User: The target is a PaaI family thioesterase from Sphingomonadaceae.

Target sequence: MRIQPNGKTTARVRIVPERKHSNLADNVHGGISLAFADIALFAAARTLGIAMGPRTVTVDLSMQFVGAGRLDEPLDAEVEIVRDTKHLVFLRGRLVQAPAEAGSDSPHIVASFSGMLKKGG

Starting minibinder: MRRLSRAYPTDPSELGGKSYLIEIDPRTVLLISPSEEDEDGDDWWDLRVYRREADGELVEIASDEISAEEAVQFFPAFPDQDAYELN

Computed backbone of the complex, before any changes:
């Protein structure tokens, strides 16, 4: 898993899904997408300098499954911190892959999501 | 309840001691209201976060205490949001 800032309030988190992450149609399983997004919330917040304790938890994570995730290709979580308060972090993001067609400028959108973390002490 | 269709508060003084609802997406509603526990020097506001369930019920899933400056920042934070001033 690779993590890097992508802007002042944005970060990109990357994995390469493998066959063990597949559903019956040989695509990334929706549950794996959700688990990755949850991990990506924490990774992005930490990378972007949000002060979080070891007791920080996900309070809410909502995902819309937009397209099929491809195995053996990079899968990126583009995560944005929307607002940060004393005890809460509001985040949103997308799971994306390279365009399905060569020459396209539009990423292949696998999912969109929003989440909220409660900072631990 | 009055929809804020023109301009959102941009400064703490524009909040006017009123409560506001912000629908940040179809399932998530923020309630921003003045705190009754006023300490000297700073006006505190309550942020309550609600999830809209399939039956339409709003369930509180989080809360925080925020400054008036933080409260004002929530109005422009989310694209396509609807905001309302409460009576």
């Amino acid at each position: 898993m690779r993590i890097q800032p992508n802007g002042k309030t944005t970060a990109r988190v990357r994995i390469v899904p493998e066959r063990k992450h597949s559903n019956l149609a040989d695509n990334v399983h929706g549950g794996i997408s959700l688990a990755f997004a949850d991990i990506a919330l924490f990774a992005a917040a930490r990378t972007l300098g949000i002060a979080m304790g070891p007791r920080t938890v996900t309070v809410d994570l909502s995902m819309q499954f937009v397209g099929a995730g491809r195995l053996d290709e990079p899968l990126d979580a583009e995560v944005e911190i929307v607002r940060d308060t004393k005890h809460l972090v509001f985040l949103r993001g997308r799971l994306v892959q390279a365009p399905a067609e060569a020459g396209s400028d539009s990423p292949h959108i696998v999912a969109s999501f929003s989440g909220m973390l409660k900072k631990g002490g | 309840m009055r929809r804020l269709s023109r301009a959102y508060p941009t400064d703490p003084s524009e909040l006017g001691g009123k409560s506001y609802l912000i629908e940040i997406d179809p399932r998530t509603v923020l309630l921003i209201s003045p705190s009754e526990e006023d300490e000297d020097g700073d006006d505190w506001w309550d942020l309550r976060v609600y999830r809209r369930e399939a039956d339409g019920e709003l369930v509180e899933i989080a809360s925080d205490e925020i400054s008036a400056e933080e409260a004002v920042q929530f109005f422009p934070a989310f694209p396509d949001q609807d905001a309302y001033e409460l009576n």

Reply: All structures and outcomes here are computed predictions, not experimental measurements.

User: Would V49→W/F74→W change how the starting design, our template, binds?

Reply: Yes, it is predicted to bind far more weakly. In the template, binder V49 rests on target M116, and binder F74 on target R83, T85 and F90. The variant has no reliable placement on the target. Either tryptophan may be too bulky.

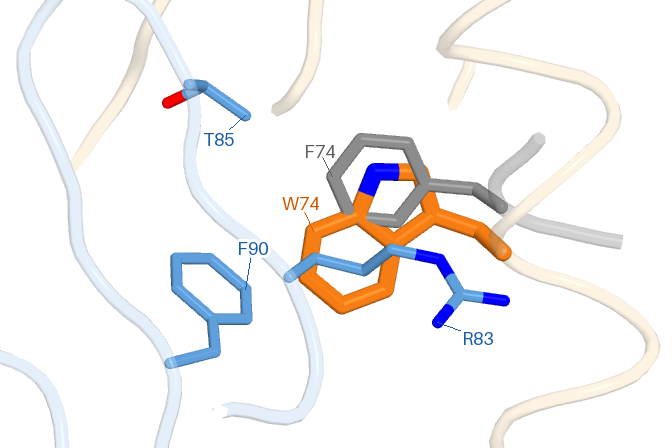
Binder F74→W with target R83, T85 and F90; old side chains are gray, new ones orange and target residues blue. Here and below, any dashes link polar atoms that lie close in one sampled model; the text counts only contacts that most of the models share.

User: Is I61→M/Q73→E/A77→V harmful or helpful to the complex?

Reply: Harmful, by prediction. Binder I61 packs against target V59 and M116, whereas methionine only grazes them. Binder positions 73 and 77 keep their contacts with target R83. Looser packing at 61 is a plausible cause, though not an isolated one.

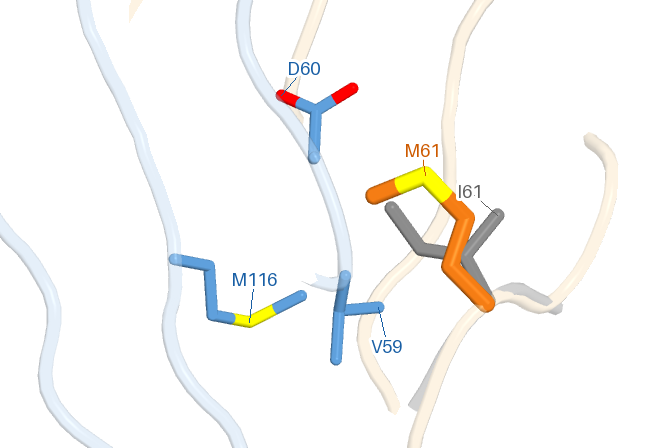
Binder I61→M with target V59, D60 and M116.

User: Does the D25→T/F78→Y variant bind less or more avidly than the template?

Reply: More avidly, in the model, so it becomes the template. Binder position 25 still only brushes target S114. On the binder's helix, Y78 keeps phenylalanine's contact with target V82 but loses F90. Binder T28 gains a hydrogen bond to target D60, while binder I61 and A62 slip off target M116. These mixed changes don't clearly explain the gain.

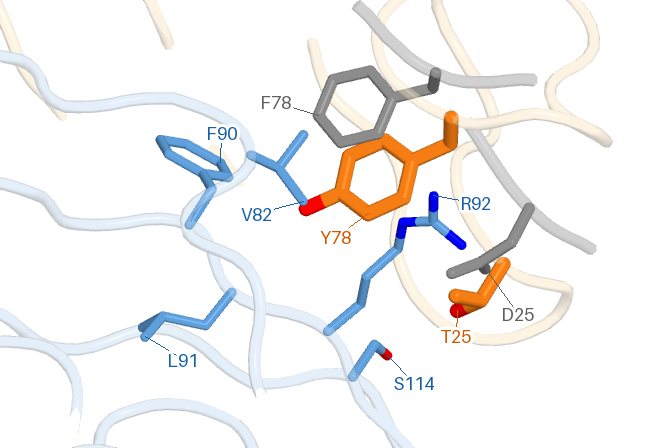
Binder F78→Y and D25→T with target V82, F90, L91, R92 and S114.

User: Does binding get worse or better with L30→V/S63→T/E70→Y?

Reply: Much worse, most likely: no dependable complex is predicted. In the template, binder L30 reaches from a strand to target F90, while binder S63 skims target L88 and binder E70 skims target D84 and T85. Valine may be too short to reach F90, but either other swap could be responsible.

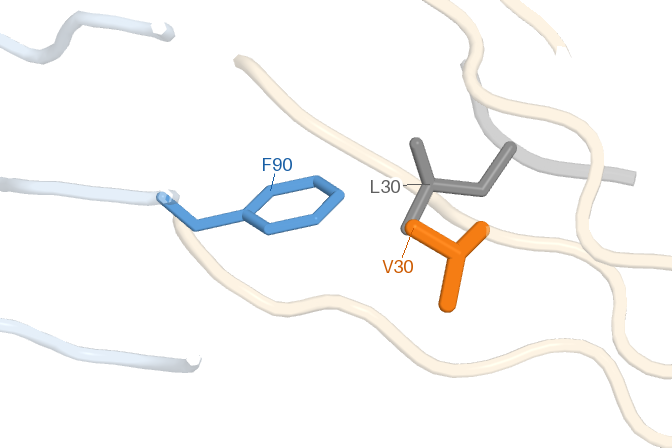
Binder L30→V with target F90.

User: Is binding enhanced by S13→A/A54→P/E70→D?

Reply: Yes, it is predicted to be, and this is the new template. Binder D70 forms a salt bridge with target R83 that the longer glutamate lacked, although binder Q73 loses its backbone hydrogen bond to that arginine. Binder loop positions 13 and 54 make no steady target contact, so the charge pair is the likeliest, but unproven, explanation.

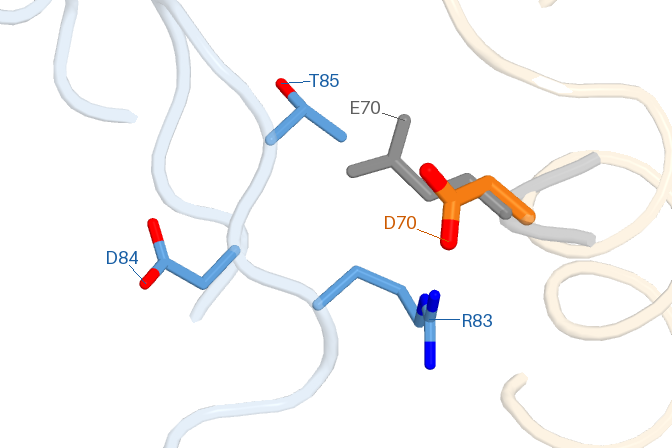
Binder E70→D with target R83, D84 and T85.

User: What is the expected outcome of D70→K/Y78→F?

Reply: Probably greatly diminished binding. Binder K70 trades the salt bridge for a hydrogen bond to the backbone of target D84, and binder Q73 regains its backbone bond to target R83. Binder F78 packs on target V82 as tyrosine does. A positive charge near R83 seems unfavorable, though losing the tyrosine hydroxyl may also matter.

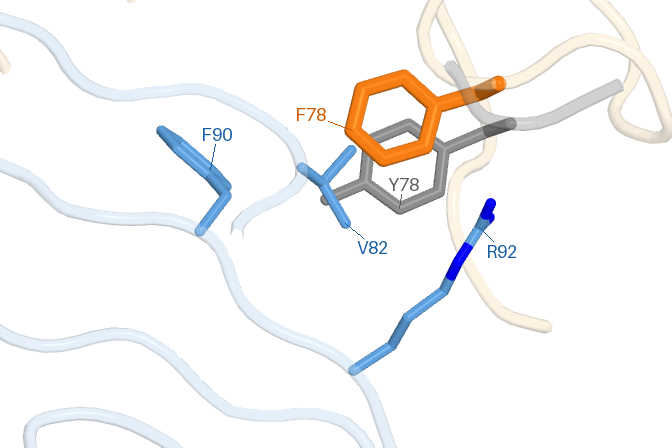
Binder Y78→F with target V82, F90 and R92.

User: Would A62→T/F74→W bind any differently from the template?

Reply: Yes, far more weakly in the prediction, with no trustworthy pose. The template's small A62 sits against target L88, and its F74 against target R83, T85 and F90. Tryptophan at 74 again accompanies a collapse, suggesting crowding, but the branched threonine could also fit poorly.

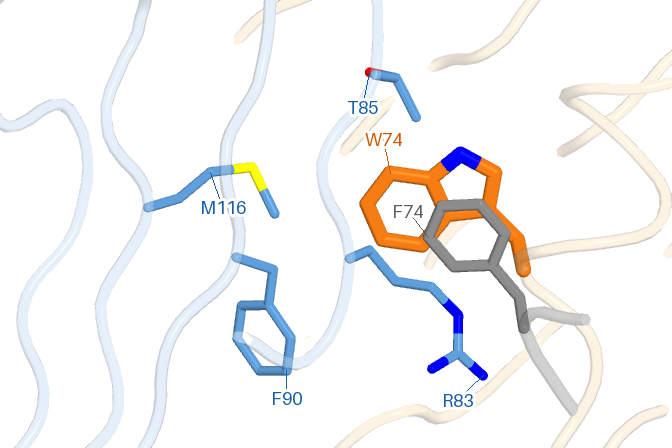
Binder F74→W with target R83, T85, F90 and M116.

User: Is I24→V/T28→L/P79→A harmful or helpful?

Reply: Helpful, as modelled, and it becomes the template. Binder L28 gives up threonine's hydrogen bond to target D60 but still packs against it. The light touch of binder position 24 shifts from target M116 to S114, and binder I61 regains M116. Binder position 79 has no steady target contact. Better nonpolar packing may outweigh the lost bond.

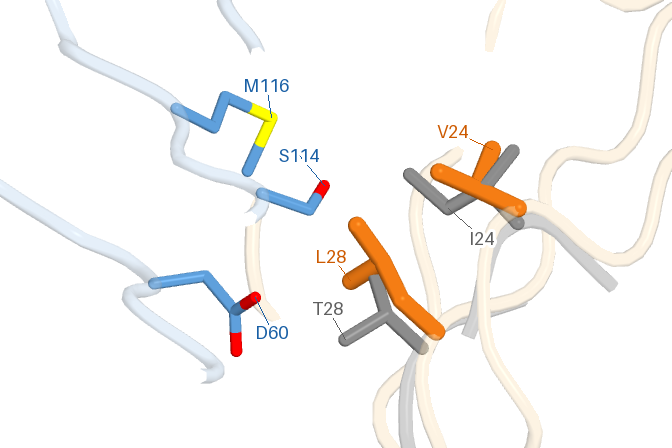
Binder T28→L and I24→V with target D60, S114 and M116.

User: Does T25→S/D43→G/I61→L bind less or more avidly?

Reply: Less avidly, the prediction says. Binder L61 leans on target V59 instead of M116, and binder R51 loses its hydrogen bond to the V59 backbone. Binder S25 drops threonine's faint contacts with target S62 and S114, while binder position 43 stays out of contact. As with methionine, isoleucine's shape may be missed at 61.

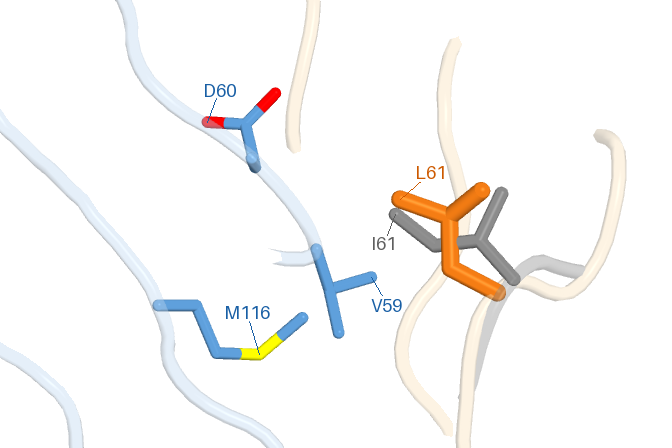
Binder I61→L with target V59, D60 and M116.

User: Does binding get worse or better with D43→N/A83→I?

Reply: Most likely neither, by prediction, so the template stays. Neither binder position, 43 in a loop or 83 in a strand, steadily touches the target before or after.

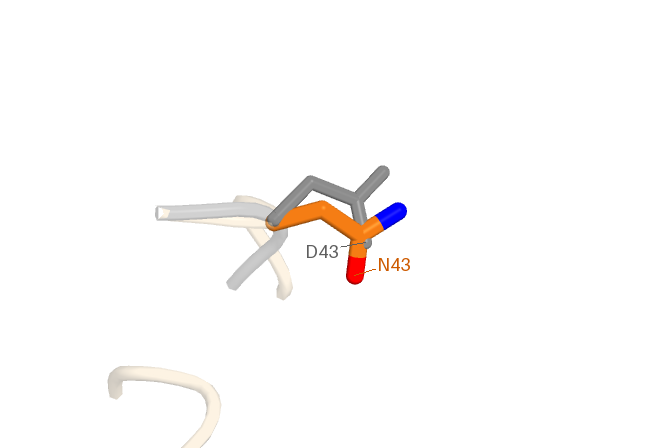
Binder D43→N, with no target residue close enough to draw.

User: Is binding enhanced by Y20→F/G41→P/W45→F?

Reply: No, predicted binding is essentially unaltered. Both aromatic positions on the binder's strands and its loop position 41 remain without lasting target contacts.

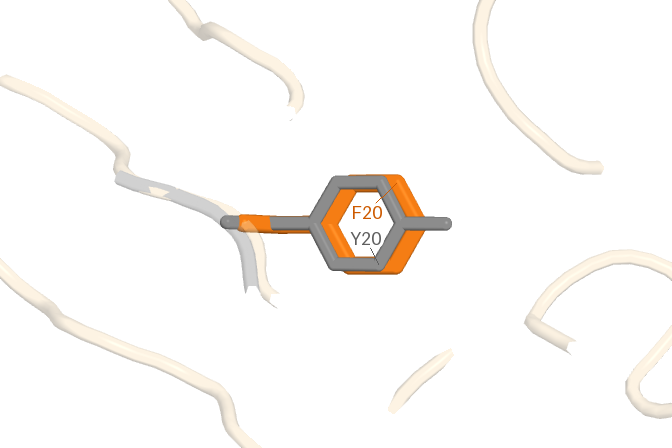
Binder Y20→F, with no target residue close enough to draw.

User: What is the expected outcome of R6→G/P76→A/E85→Q?

Reply: Probably unchanged binding. These binder positions don't engage the target with either side chain, even 76, which lies on the contacting helix.

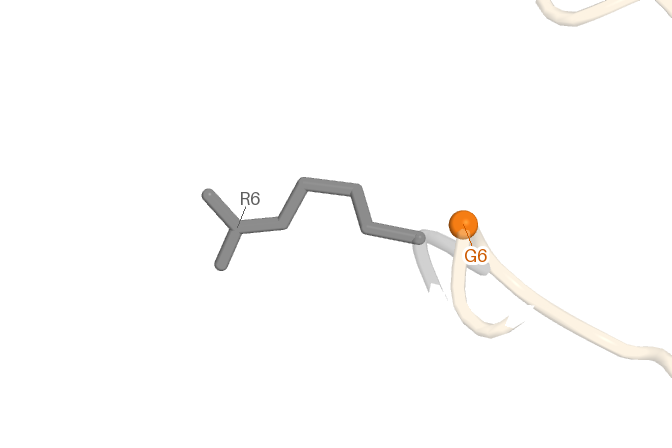
Binder R6→G, with no target residue close enough to draw.

User: Would A62→L/F74→M bind any differently?

Reply: Yes, it is expected to bind far more weakly, and no convincing pose emerges. Leucine may overfill the space binder A62 occupies beside target L88. Methionine lacks the flat ring binder F74 lays against target R83, T85 and F90. Either could be the cause.

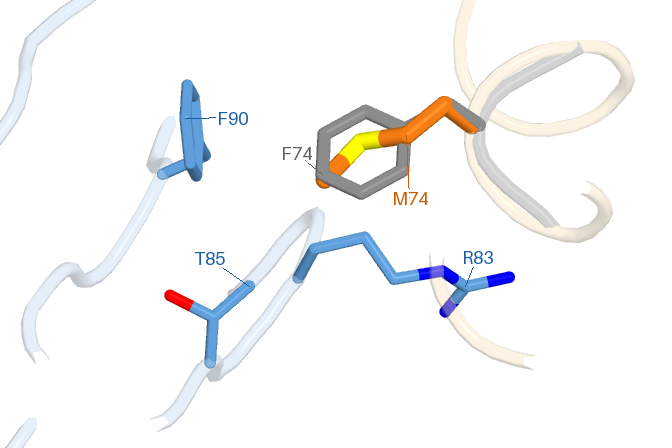
Binder F74→M with target R83, T85 and F90.

User: Is G16→K/G41→P/E85→Q harmful or helpful?

Reply: Neither; it is roughly neutral in the model. These binder positions have no stable target contacts before or after, which probably explains why the charge changes matter so little.

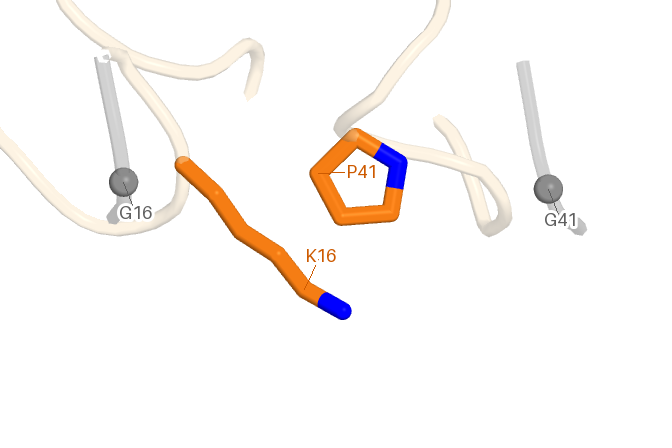
Binder G16→K and G41→P, with no target residue close enough to draw.

User: Does L47→E/S63→N bind less or more avidly?

Reply: Less avidly, as computed. Binder E47 still touches target F90, as leucine does, and adds packing and a hydrogen bond with target T85. Binder D70 gains a backbone bond to target R83, and binder Y78 reaches F90, but binder L30 loses it. Binder position 63 still only grazes target L88. Burying a charge beside an aromatic ring may cost more than the new contacts repay.

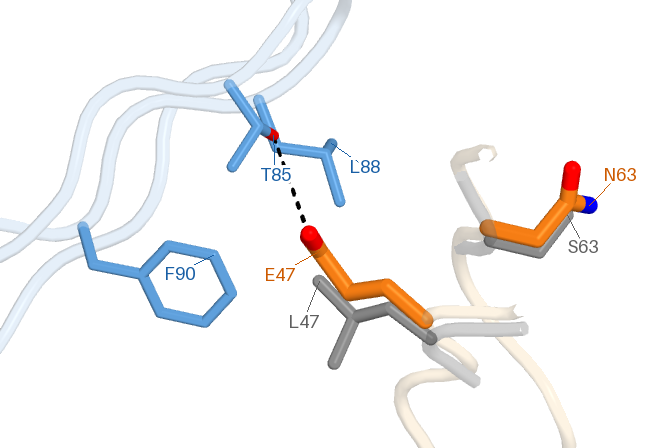
Binder L47→E and S63→N with target T85, L88 and F90.

User: Does binding get worse or better with L30→R/L47→F/A77→F?

Reply: Much worse, most likely, as the model finds no settled pose. The template's L30 and L47 both cover target F90, while its A77 lies against target R83 and hydrogen-bonds through its backbone to target R92. A charge and added rings probably disrupt this close fit, though their effects can't be separated.

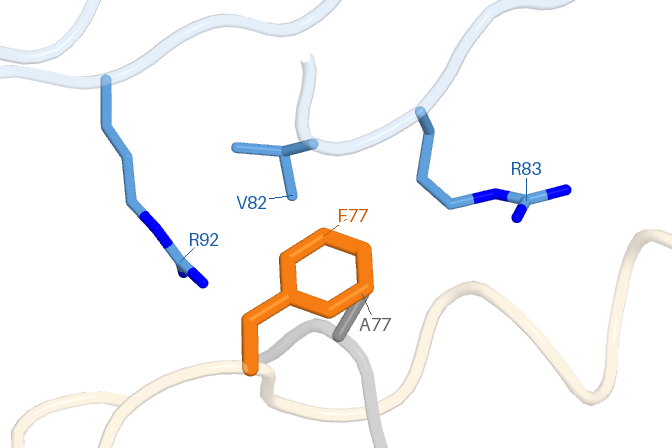
Binder A77→F, laid onto the earlier design's pose, with target V82, R83 and R92.

User: Is binding enhanced by A7→N/E53→L/Q73→E?

Reply: No, it is essentially unaltered in the prediction. Binder E73 packs on target R83 as glutamine does, without forming a salt bridge, and binder positions 7 and 53 make no steady target contact. This suggests the earlier loss with I61→M/Q73→E/A77→V came from the other swaps.

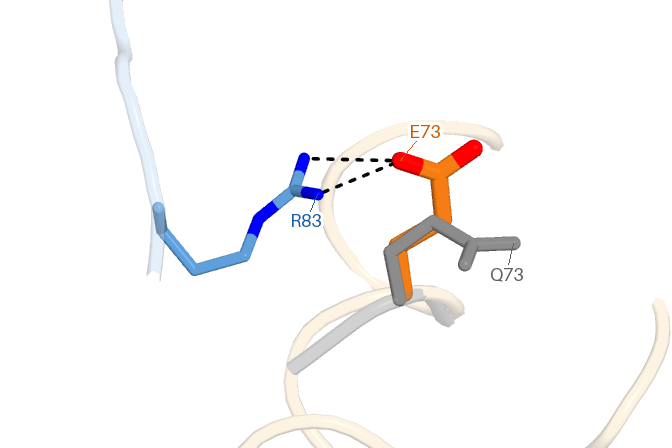
Binder Q73→E with target R83.

User: Which design is best overall?

Reply: The current template, which carries S13→A/I24→V/D25→T/T28→L/A54→P/E70→D/F78→Y/P79→A. It is predicted to bind far better than the start, with a confidently modelled interface.

Its sequence: MRRLSRAYPTDPAELGGKSYLIEVTPRLVLLISPSEEDEDGDDWWDLRVYRREPDGELVEIASDEISAEDAVQFFPAYADQDAYELN

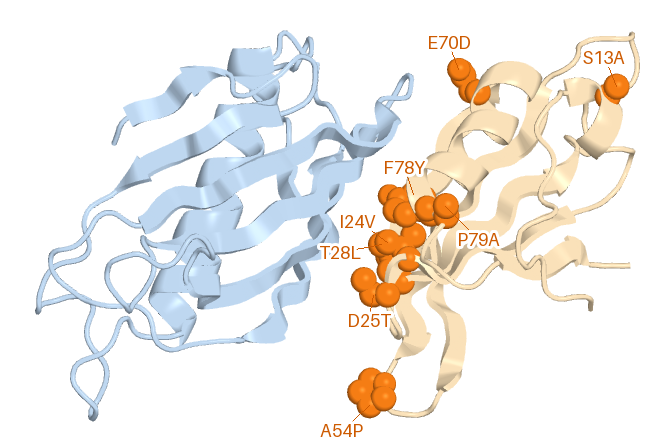
The whole final complex, with the target pale blue, the binder pale orange and side chains that differ from the start as orange spheres.

User: What does this target want from a binder?

Reply: The predictions favor closely fitted nonpolar side chains on its strands. Binder L30, L47 and F74 cover target F90, binder V49 and I61 meet target M116, and the small binder A62 sits against target L88. Binder Y78 rests on target V82, and binder I66 on target T85.

They also favor polar partners around that patch. Binder D70 pairs with target R83, which binder Q73 and A77 also contact. Binder R51 pairs with target D60, with binder L28 packed alongside. Binder D64 hydrogen-bonds to the target's T85–H87 loop, although neither it nor R51 is tested by a swap.

The predictions disfavor larger side chains at binder positions 49, 62 and 77, replacing binder L30, I61 or F74, charges beside target F90, and a positive charge at binder position 70. Because the swaps come in groups, each of these is an inference. Variants that change only positions away from the interface mostly leave predicted binding as it is.